The target is a carbonic anhydrase from the Terrabacteria group.

Target sequence: MRLLVVACMDARMNIPEILGLKTGDAHILRNAGGLVTDDVIRSICLSQRLLGTREIVLLHHTECGMQKVNEVEFVNELEAEFGVKPDWRVGGFSDPFLDTRAAMDMLIQSPFVDSSYLSGFVYDVGNGLLRNVD

Starting binder: NNEEDKAAALQLMEDMIRRSGGDSEAVRELYRESVKEVESAGDASPAEYSRYAFRFVRLFKRLVHELKQQ

Predicted structure:
């Protein structure tokens, strides 16, 4: 069964090593925070419908830089400097487990994603363990 | 510490079986095989215990989903 992984771009995240994956085992998507953005949903949809992907794994991690981001304050700083607000979500969060749960719910609610085989995990950068999110 | 990491992986597997309410032989066989892998790993690294748990969670969810389709 083909796998797609959505993970944070943090350099400490060696996705194949963390998950025991070999070349060709998965599509791997990465962004700041491992967020379920519109482009992530688009990419999952194309992966599932055109390339046969059935299983989705969301992988977040502890000590993520996005946990320190106040979204309102960040957007206001950008607007003050550039004169416009971004039209995309910054994605700050306080708890990687709750954030992973919310991201899983976004995929479950999307009509464009088959979430029949969806799992969520948090990688602990301090000890190397994966912890499941239900 | 390897014993804590091993215990965490085994606890995750047991908790998932219990919460599923599933008593099918297929679910019990998956559990037994997965526990055997963890127990036979010896002095596995934290990463190795995590990979056993990762494999178990994915196989378990697939199996439960497939059983619901019957």
């Amino acid at each position: 069964m083909r796998l797609l992984v959505v993970a944070c771009m943090d350099a400490r995240m060696n996705i194949p090593e963390i998950l025991g994956l070999k070349t060709g085992d998965a599509h791997i998507l990465r962004n700041a925070g491992g967020l379920v953005t519109d482009d992530v949903i688009r990419s999952i949809c194309l992966s599932q419908r055109l390339l046969g992907t059935r299983e989705i794994v969301l992988l977040h991690h502890t000590e993520c830089g996005m946990q320190k981001v106040n979204e309102v304050e960040f957007v206001n700083e950008l607007e003050a400097e550039f004169g416009v607000k971004p039209d995309w979500r910054v994605g700050g969060f306080s708890d990687p487990f709750l954030d992973t749960r919310a991201a899983m719910d976004m995929l479950i609610q999307s009509p464009f994603v088959d979430s029949s085989y969806l799992s969520g995990f948090v990688y602990d950068v301090g000890n190397g363990l994966l912890r499941n999110v239900d | 510490n390897n014993e804590e990491d091993k215990a965490a992986a085994l606890q995750l597997m047991e908790d998932m079986i219990r919460r599923s309410g599933g008593d099918s032989e297929a679910v019990r066989e998956l559990y037994r095989e997965s526990v055997k892998e963890v127990e036979s790993a010896g002095d596995a690294s934290p990463a190795e215990y995590s990979r056993y748990a990762f494999r178990f969670v994915r196989l378990f969810k697939r199996l439960v989903h497939e059983l619901k389709q019957q």

Every structure and every effect on binding described here is a computational prediction, not a measurement.

## Variant 1

Evaluating Arg32 to Glu, Phe54 to Val and Arg58 to Met together suggests poorer predicted binding than that of the starting design, which remains the incumbent. On the binder's third helix, Phe54 lies against a hydrophobic target patch of Leu19, Val57, Phe121 and Leu130, while Arg58 forms a salt bridge with target Glu55. Arg32, on the second helix, makes no lasting contact. The variant cannot be placed reliably, plausibly because it gives up both the ring and the ion pair.

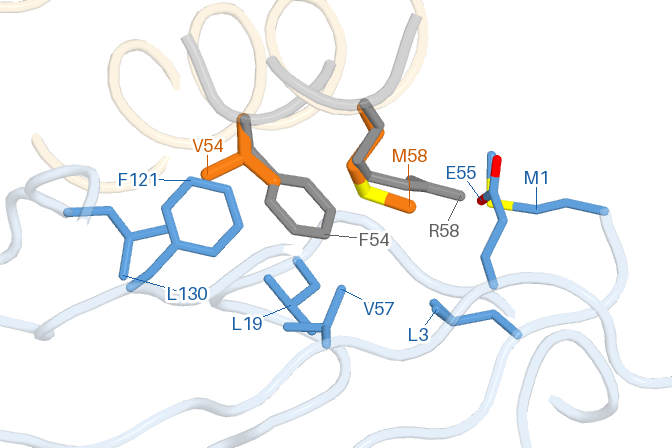
Phe54 to Val and Arg58 to Met, with old side chains in gray, new ones in orange, and target residues including Leu19, Glu55 and Phe121 in blue. Dashes in these pictures mark polar contacts in a single prediction; the text counts only contacts that most of the models share.

## Variant 2

Introduced into the first helix, Asp5 to Asn is a predicted improvement for binding. Both side chains rest on target Leu129, and a neutral amide may suit that nonpolar neighbour better than a carboxylate. The contacts themselves do not explain the gain, since binder Ser50 actually loses its packing against target Leu129 and Leu130. This variant becomes the incumbent.

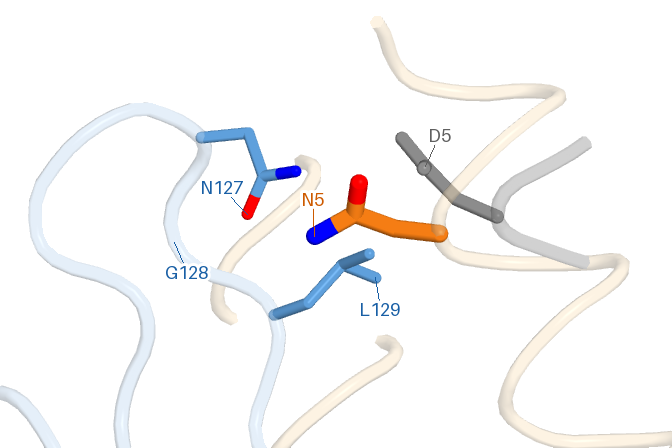
Asp5 to Asn beside target Asn127, Gly128 and Leu129.

## Variant 3

The binder is altered by Leu12 to Pro, Arg51 to Lys and Phe54 to His, and its modelled grip is greatly loosened. In the incumbent, Leu12 on the first helix touches target Asn132, while Arg51 on the third hydrogen-bonds to the target backbone at Glu17 and lies along Leu19 and Gly20. No dependable arrangement emerges for the variant. Proline may disrupt the helix and histidine may be too polar for the patch, but the effects cannot be separated.

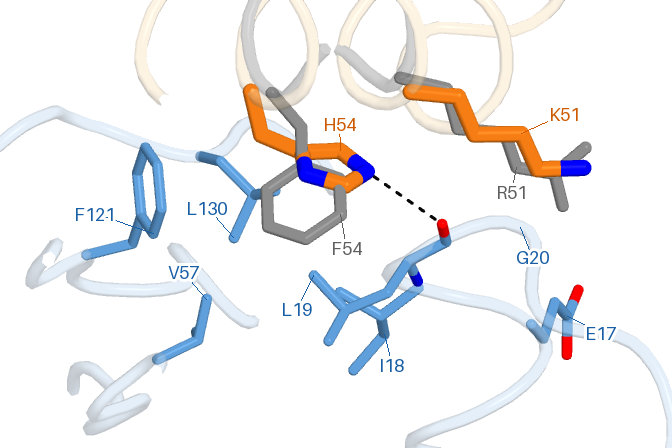
Phe54 to His and Arg51 to Lys near target Glu17, Leu19 and Phe121.

## Variant 4

After Glu4 to Ile, Lys61 to Glu and Glu66 to Phe, the binder is expected to hold on far more loosely than the incumbent. Glu4 and Glu66 only graze the target, whereas Lys61, on the third helix, hydrogen-bonds to the backbone of target Leu118. Glutamate cannot replace lysine as a donor, which is one possible cause, although the variant's position is too uncertain to confirm it.

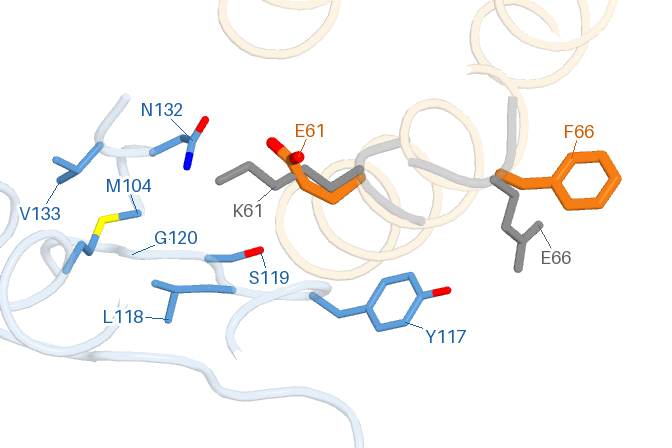
Lys61 to Glu and Glu66 to Phe near target Tyr117, Leu118 and Ser119.

## Variant 5

Modelling Met16 to Leu, Phe54 to Val and Arg58 to Met suggests much poorer binding. Met16, on the first helix, merely brushes target Asn132. As in variant 1, no clear binding mode is found, so suspicion falls on the shared loss of the aromatic ring and the salt bridge.

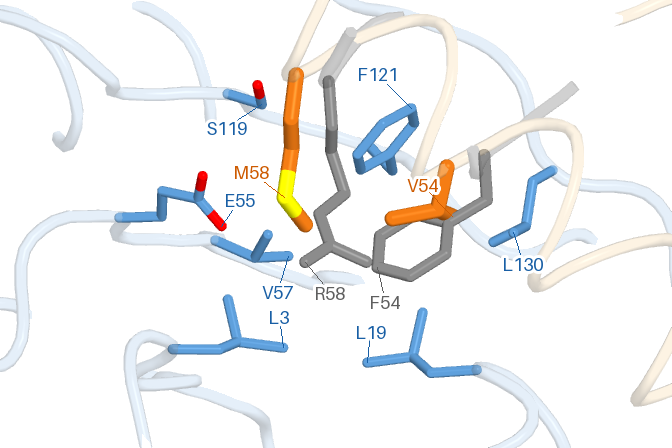
Phe54 to Val and Arg58 to Met near target Glu55, Val57 and Phe121.

## Variant 6

Introduced together, Asn5 to Trp, Phe54 to Met and Arg62 to Glu are a large setback for predicted binding. The incumbent sets Asn5 against target Leu129 and Arg62, on the third helix, against target Tyr117; the variant finds no convincing placement. Added bulk, a flexible chain in place of the ring, and a reversed charge could each contribute.

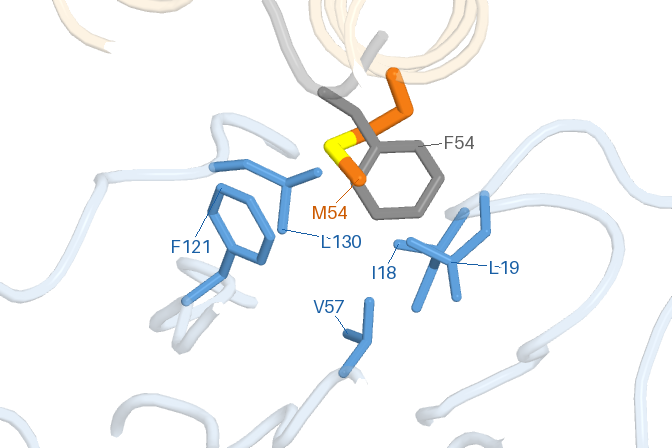
Phe54 to Met among target Leu19, Val57, Phe121 and Leu130.

## Variant 7

The third helix is altered by Arg58 to Tyr, Lys61 to Leu and Arg62 to Tyr. The computed grip is thereby much weakened. The new side chains can supply neither the salt bridge to target Glu55 nor lysine's bond to target Leu118, and the complex is poorly defined. Stripping positive charge from this stretch may be costly.

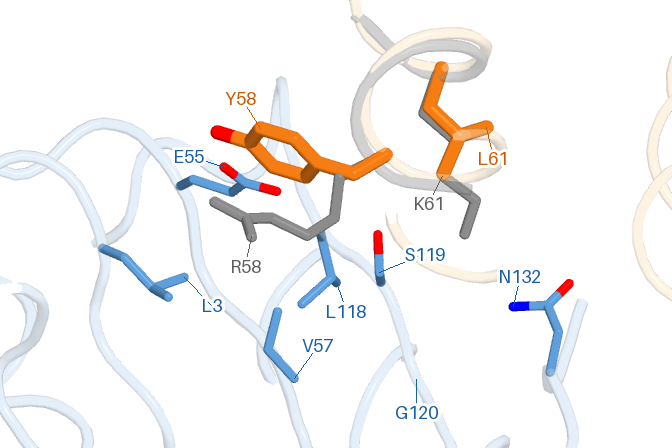
Lys61 to Leu and Arg58 to Tyr, laid onto the earlier design's pose, near target Glu55 and Leu118.

## Variant 8

After Arg58 to Glu alone, the binder is predicted to hold the target far more loosely. The salt bridge with target Glu55 gives way to two carboxylates in close proximity. This single mutation shows that the position matters, most likely because attraction turns into repulsion.

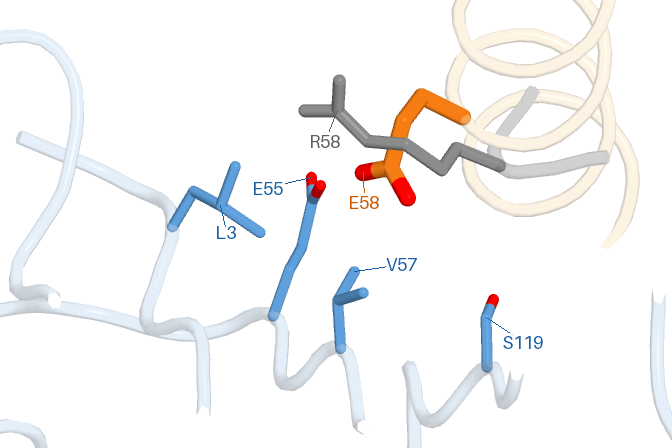
Arg58 to Glu beside target Leu3, Glu55, Val57 and Ser119.

## Variant 9

Evaluating Asn5 to Ile, Ser50 to His and Arg51 to His points to poorer predicted binding. Ile5 still touches target Leu129. His50 keeps serine's backbone bond to target Gly128 and adds one to Ile18, while His51 bonds to target Gly20 instead of Glu17 and leaves Leu19. Binder Phe54 exchanges target Leu130 for Leu3. The new contacts apparently fail to repay those lost.

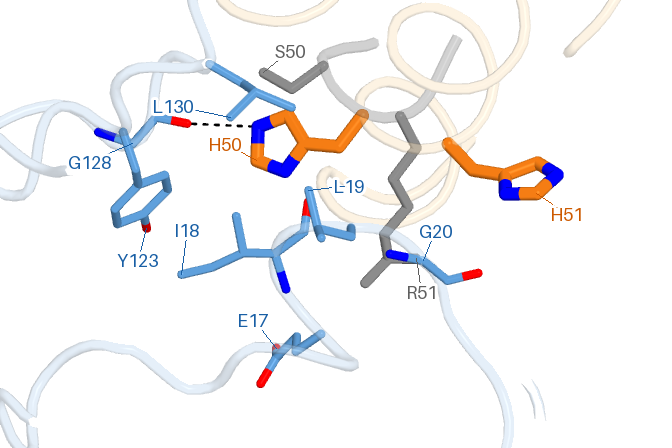
Ser50 to His and Arg51 to His near target Glu17, Ile18, Gly20 and Gly128.

## Variant 10

Introduced into the incumbent, Leu12 to Asn, Arg19 to Asp and Phe54 to Tyr are a severe setback for modelled binding. On the first helix, the salt bridge from Arg19 to target Asp134 becomes a meeting of like charges, and Asn12 only skims the surface where leucine packed. Binder Lys61 also loses its backbone bond. Tyr54 retains phenylalanine's partners, so the first-helix mutations are the likelier cause.

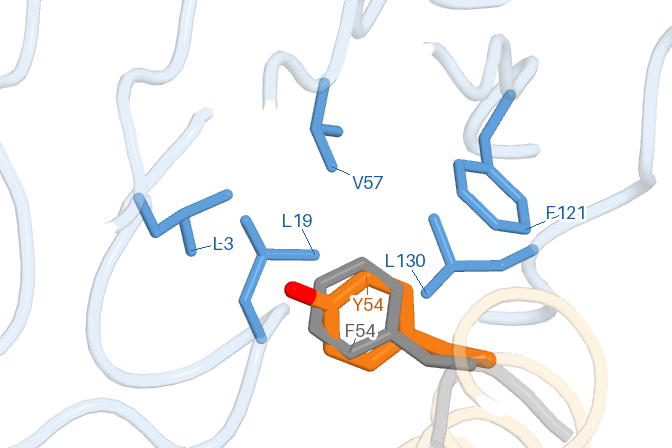
Phe54 to Tyr among target Leu19, Val57, Phe121 and Leu130.

## Variant 11

The binder is altered by Phe54 to Ile, and its predicted grip is loosened. Isoleucine reaches target Leu19, Phe121 and Leu130 but misses target Val57, while the binder's own Val57 parts from target Asn132. Hydrophobicity alone seems insufficient for a patch that accommodates a broad ring.

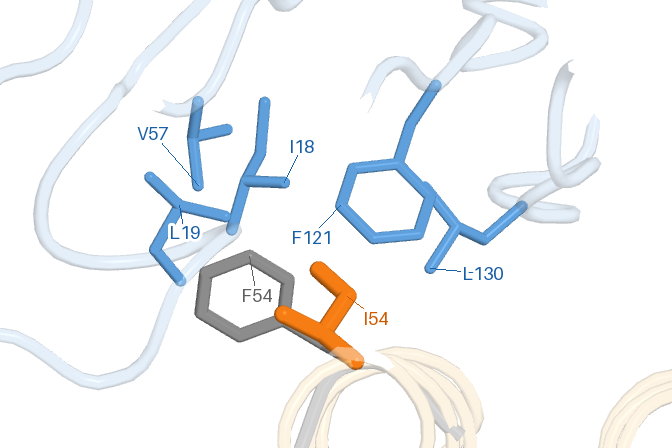
Phe54 to Ile among target Leu19, Val57, Phe121 and Leu130.

## Variant 12

After Ala9 to Leu, Arg51 to Gln and Phe54 to Val, the computed hold is weaker than the incumbent's. Position 9, on the first helix, has no persistent target contact with either side chain. Gln51 preserves the bond to target Glu17 but leaves Leu19, and Val54 falls short of target Val57. Shorter side chains probably cost more than binder Ser50 and Lys61 recover by packing against target Leu130 and Ser119, respectively.

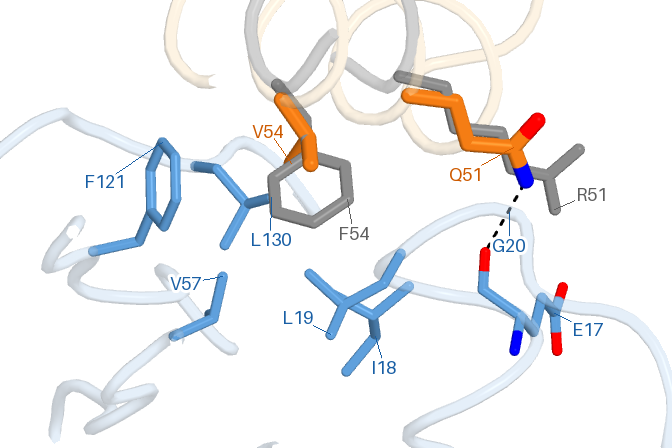
Phe54 to Val and Arg51 to Gln near target Glu17, Leu19 and Val57.

## Variant 13

Modelling Met16 to Ala, Arg19 to Tyr and Arg51 to Glu suggests far poorer binding. Position 16 stays marginal. Tyr19 touches target Asp134 but cannot pair with its charge, and Glu51 keeps only target Gly20, losing Leu19 and the bond to Glu17. Removing the two arginines' polar interactions is a reasonable explanation.

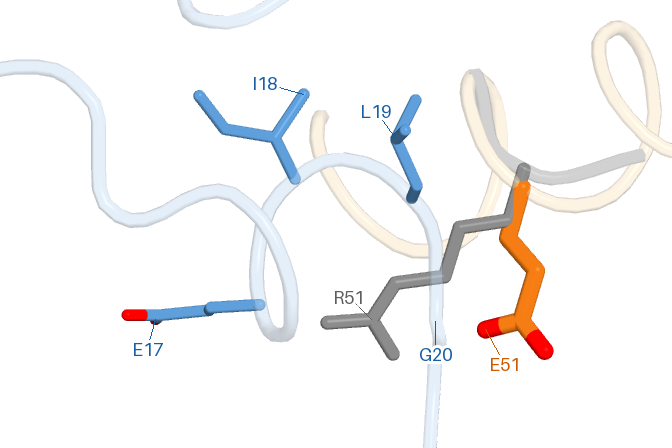
Arg51 to Glu beside target Glu17, Ile18, Leu19 and Gly20.

## Variant 14

Introduced together, Glu4 to Asp, Phe54 to Tyr and Lys61 to Phe are a large improvement for predicted binding. The binder shifts on the target. Tyr54 trades target Leu130 for Leu3, keeps the rest of the patch and hydrogen-bonds to Glu55. Phe61 replaces lysine's backbone bond with packing against target Met1, Glu55, Tyr117 and Leu118, while Asp4 makes no stable contact.

With the shift, binder Leu12 takes over from binder Val57 against target Phe121, and binder Arg19 leaves target Asp134 for the backbone of Leu118. Binder Ser50 loses its bond to target Gly128, and binder Asp15 approaches the like charge of Asp134. The two rings plausibly outweigh these costs, though neither can be credited alone. All three mutations pass into the new incumbent.

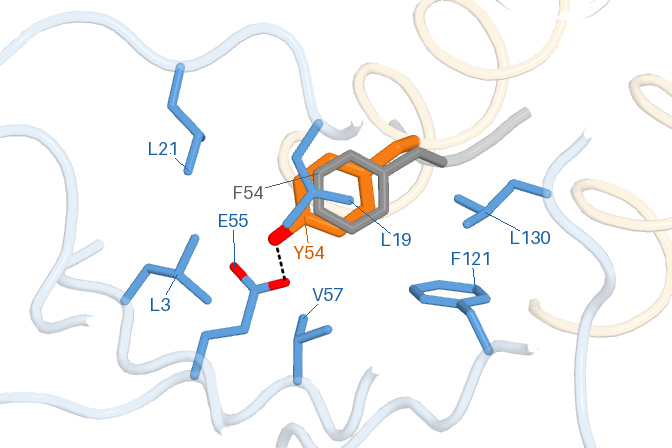
Phe54 to Tyr among target Leu3, Leu19, Glu55, Val57 and Phe121.

## Variant 15

The new incumbent is altered by Arg58 to Met, and its modelled grip is greatly loosened. Arg58 now only brushes target Leu21, Asp25 and Glu55, yet without it the binder has no reliable placement. Such light contacts do not explain the loss; longer-range attraction to the two acidic residues might.

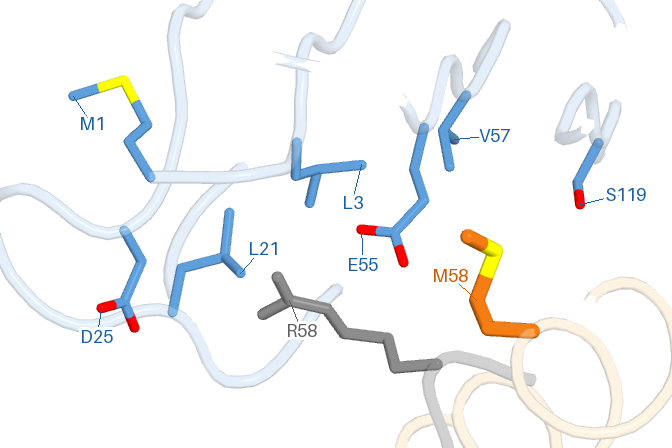
Arg58 to Met near target Leu21, Asp25 and Glu55.

## Variant 16

After Tyr54 to Val, the binder is expected to hold on far more loosely. Valine touches target Leu19, Phe121 and Leu130 but loses Leu3, Val57 and the hydrogen bond to Glu55. The binder shifts again, its Arg19 and Ser50 returning to their earlier partners. Tyrosine therefore appears to sustain the incumbent's arrangement.

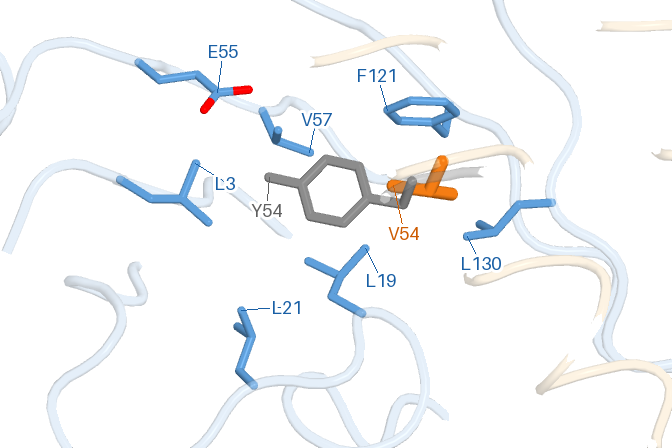
Tyr54 to Val among target Leu3, Leu19, Glu55 and Phe121.

## Variant 17

Evaluating Tyr54 to Arg suggests much poorer predicted binding. Tyrosine's fit against the patch gives way to an uncertain complex. Arginine has length and can donate hydrogen bonds, but its charge is presumably expensive to bury among nonpolar side chains.

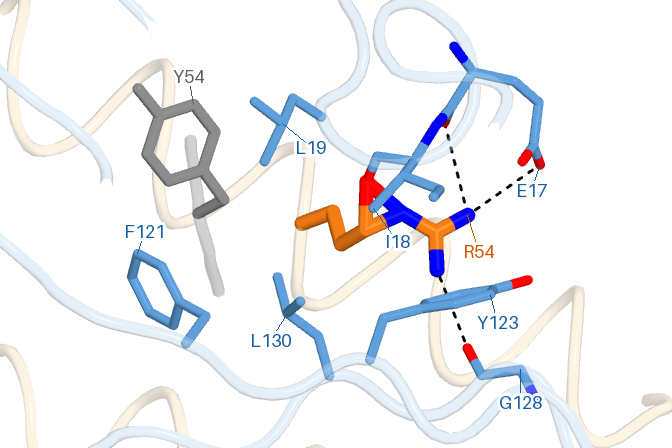
Tyr54 to Arg near target Leu19, Phe121 and Leu130.

## Variant 18

Introduced into this binder, Asp15 to Glu, Arg19 to Lys and Arg62 to Glu are a setback for computed binding. Glu15, like aspartate, bonds to target Asn132 and sits near Asp134. Lys19 bonds to the target backbone at Val133 instead of Leu118, and Glu62 grazes target Arg54 instead of Met1. Binder His65 also loses target Met1. That lost packing or the relocated bond may account for the decline.

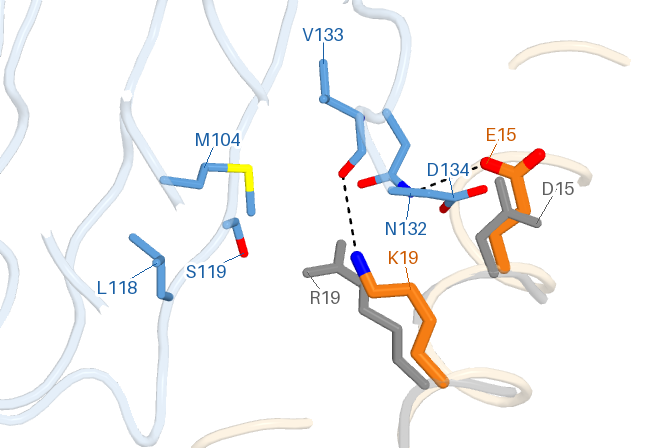
Arg19 to Lys and Asp15 to Glu near target Leu118, Asn132, Val133 and Asp134.

## The resulting design

The best design is variant 14, predicted to bind far better than the start and modelled with a confident interface. It carries Glu4 to Asp, Asp5 to Asn, Phe54 to Tyr and Lys61 to Phe.

Final binder: NNEDNKAAALQLMEDMIRRSGGDSEAVRELYRESVKEVESAGDASPAEYSRYAYRFVRLFFRLVHELKQQ

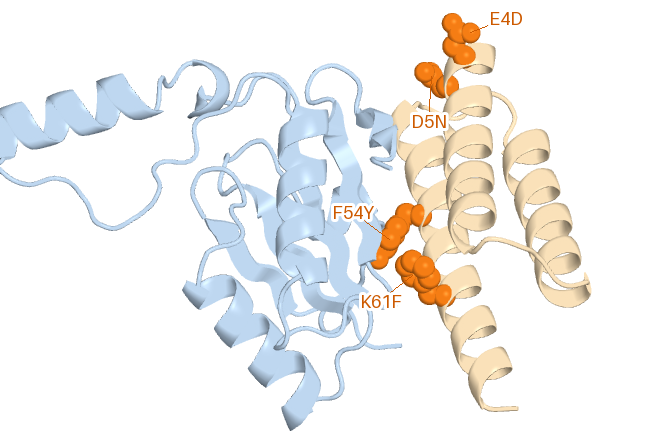
The whole final complex, with the target in pale blue, the binder in pale orange, and side chains that differ from the start as orange spheres.

The predictions favor an interface built on the binder's third helix. Position 54 calls for a large aromatic side chain, with tyrosine able to cover target Leu3, Leu19, Val57 and Phe121 while bonding to Glu55. In the best design it is accompanied by Phe61 and His65, both against target Met1 and Tyr117. Arginine is favored at 58, near the target's acidic residues, even when direct contact is light. Ser50 and Arg51 supply bonds to the target backbone, although the evidence for them comes only from combined mutations.

On the first helix, the predictions prefer neutral asparagine to aspartate at 5 and, more tentatively, favor leucine at 12 and arginine at 19. They disfavor smaller aliphatic side chains or arginine at 54 and loss of the positive charge at 58. Less certainly, they also argue against proline at 12 and acidic residues at 19, 51, 61 and 62.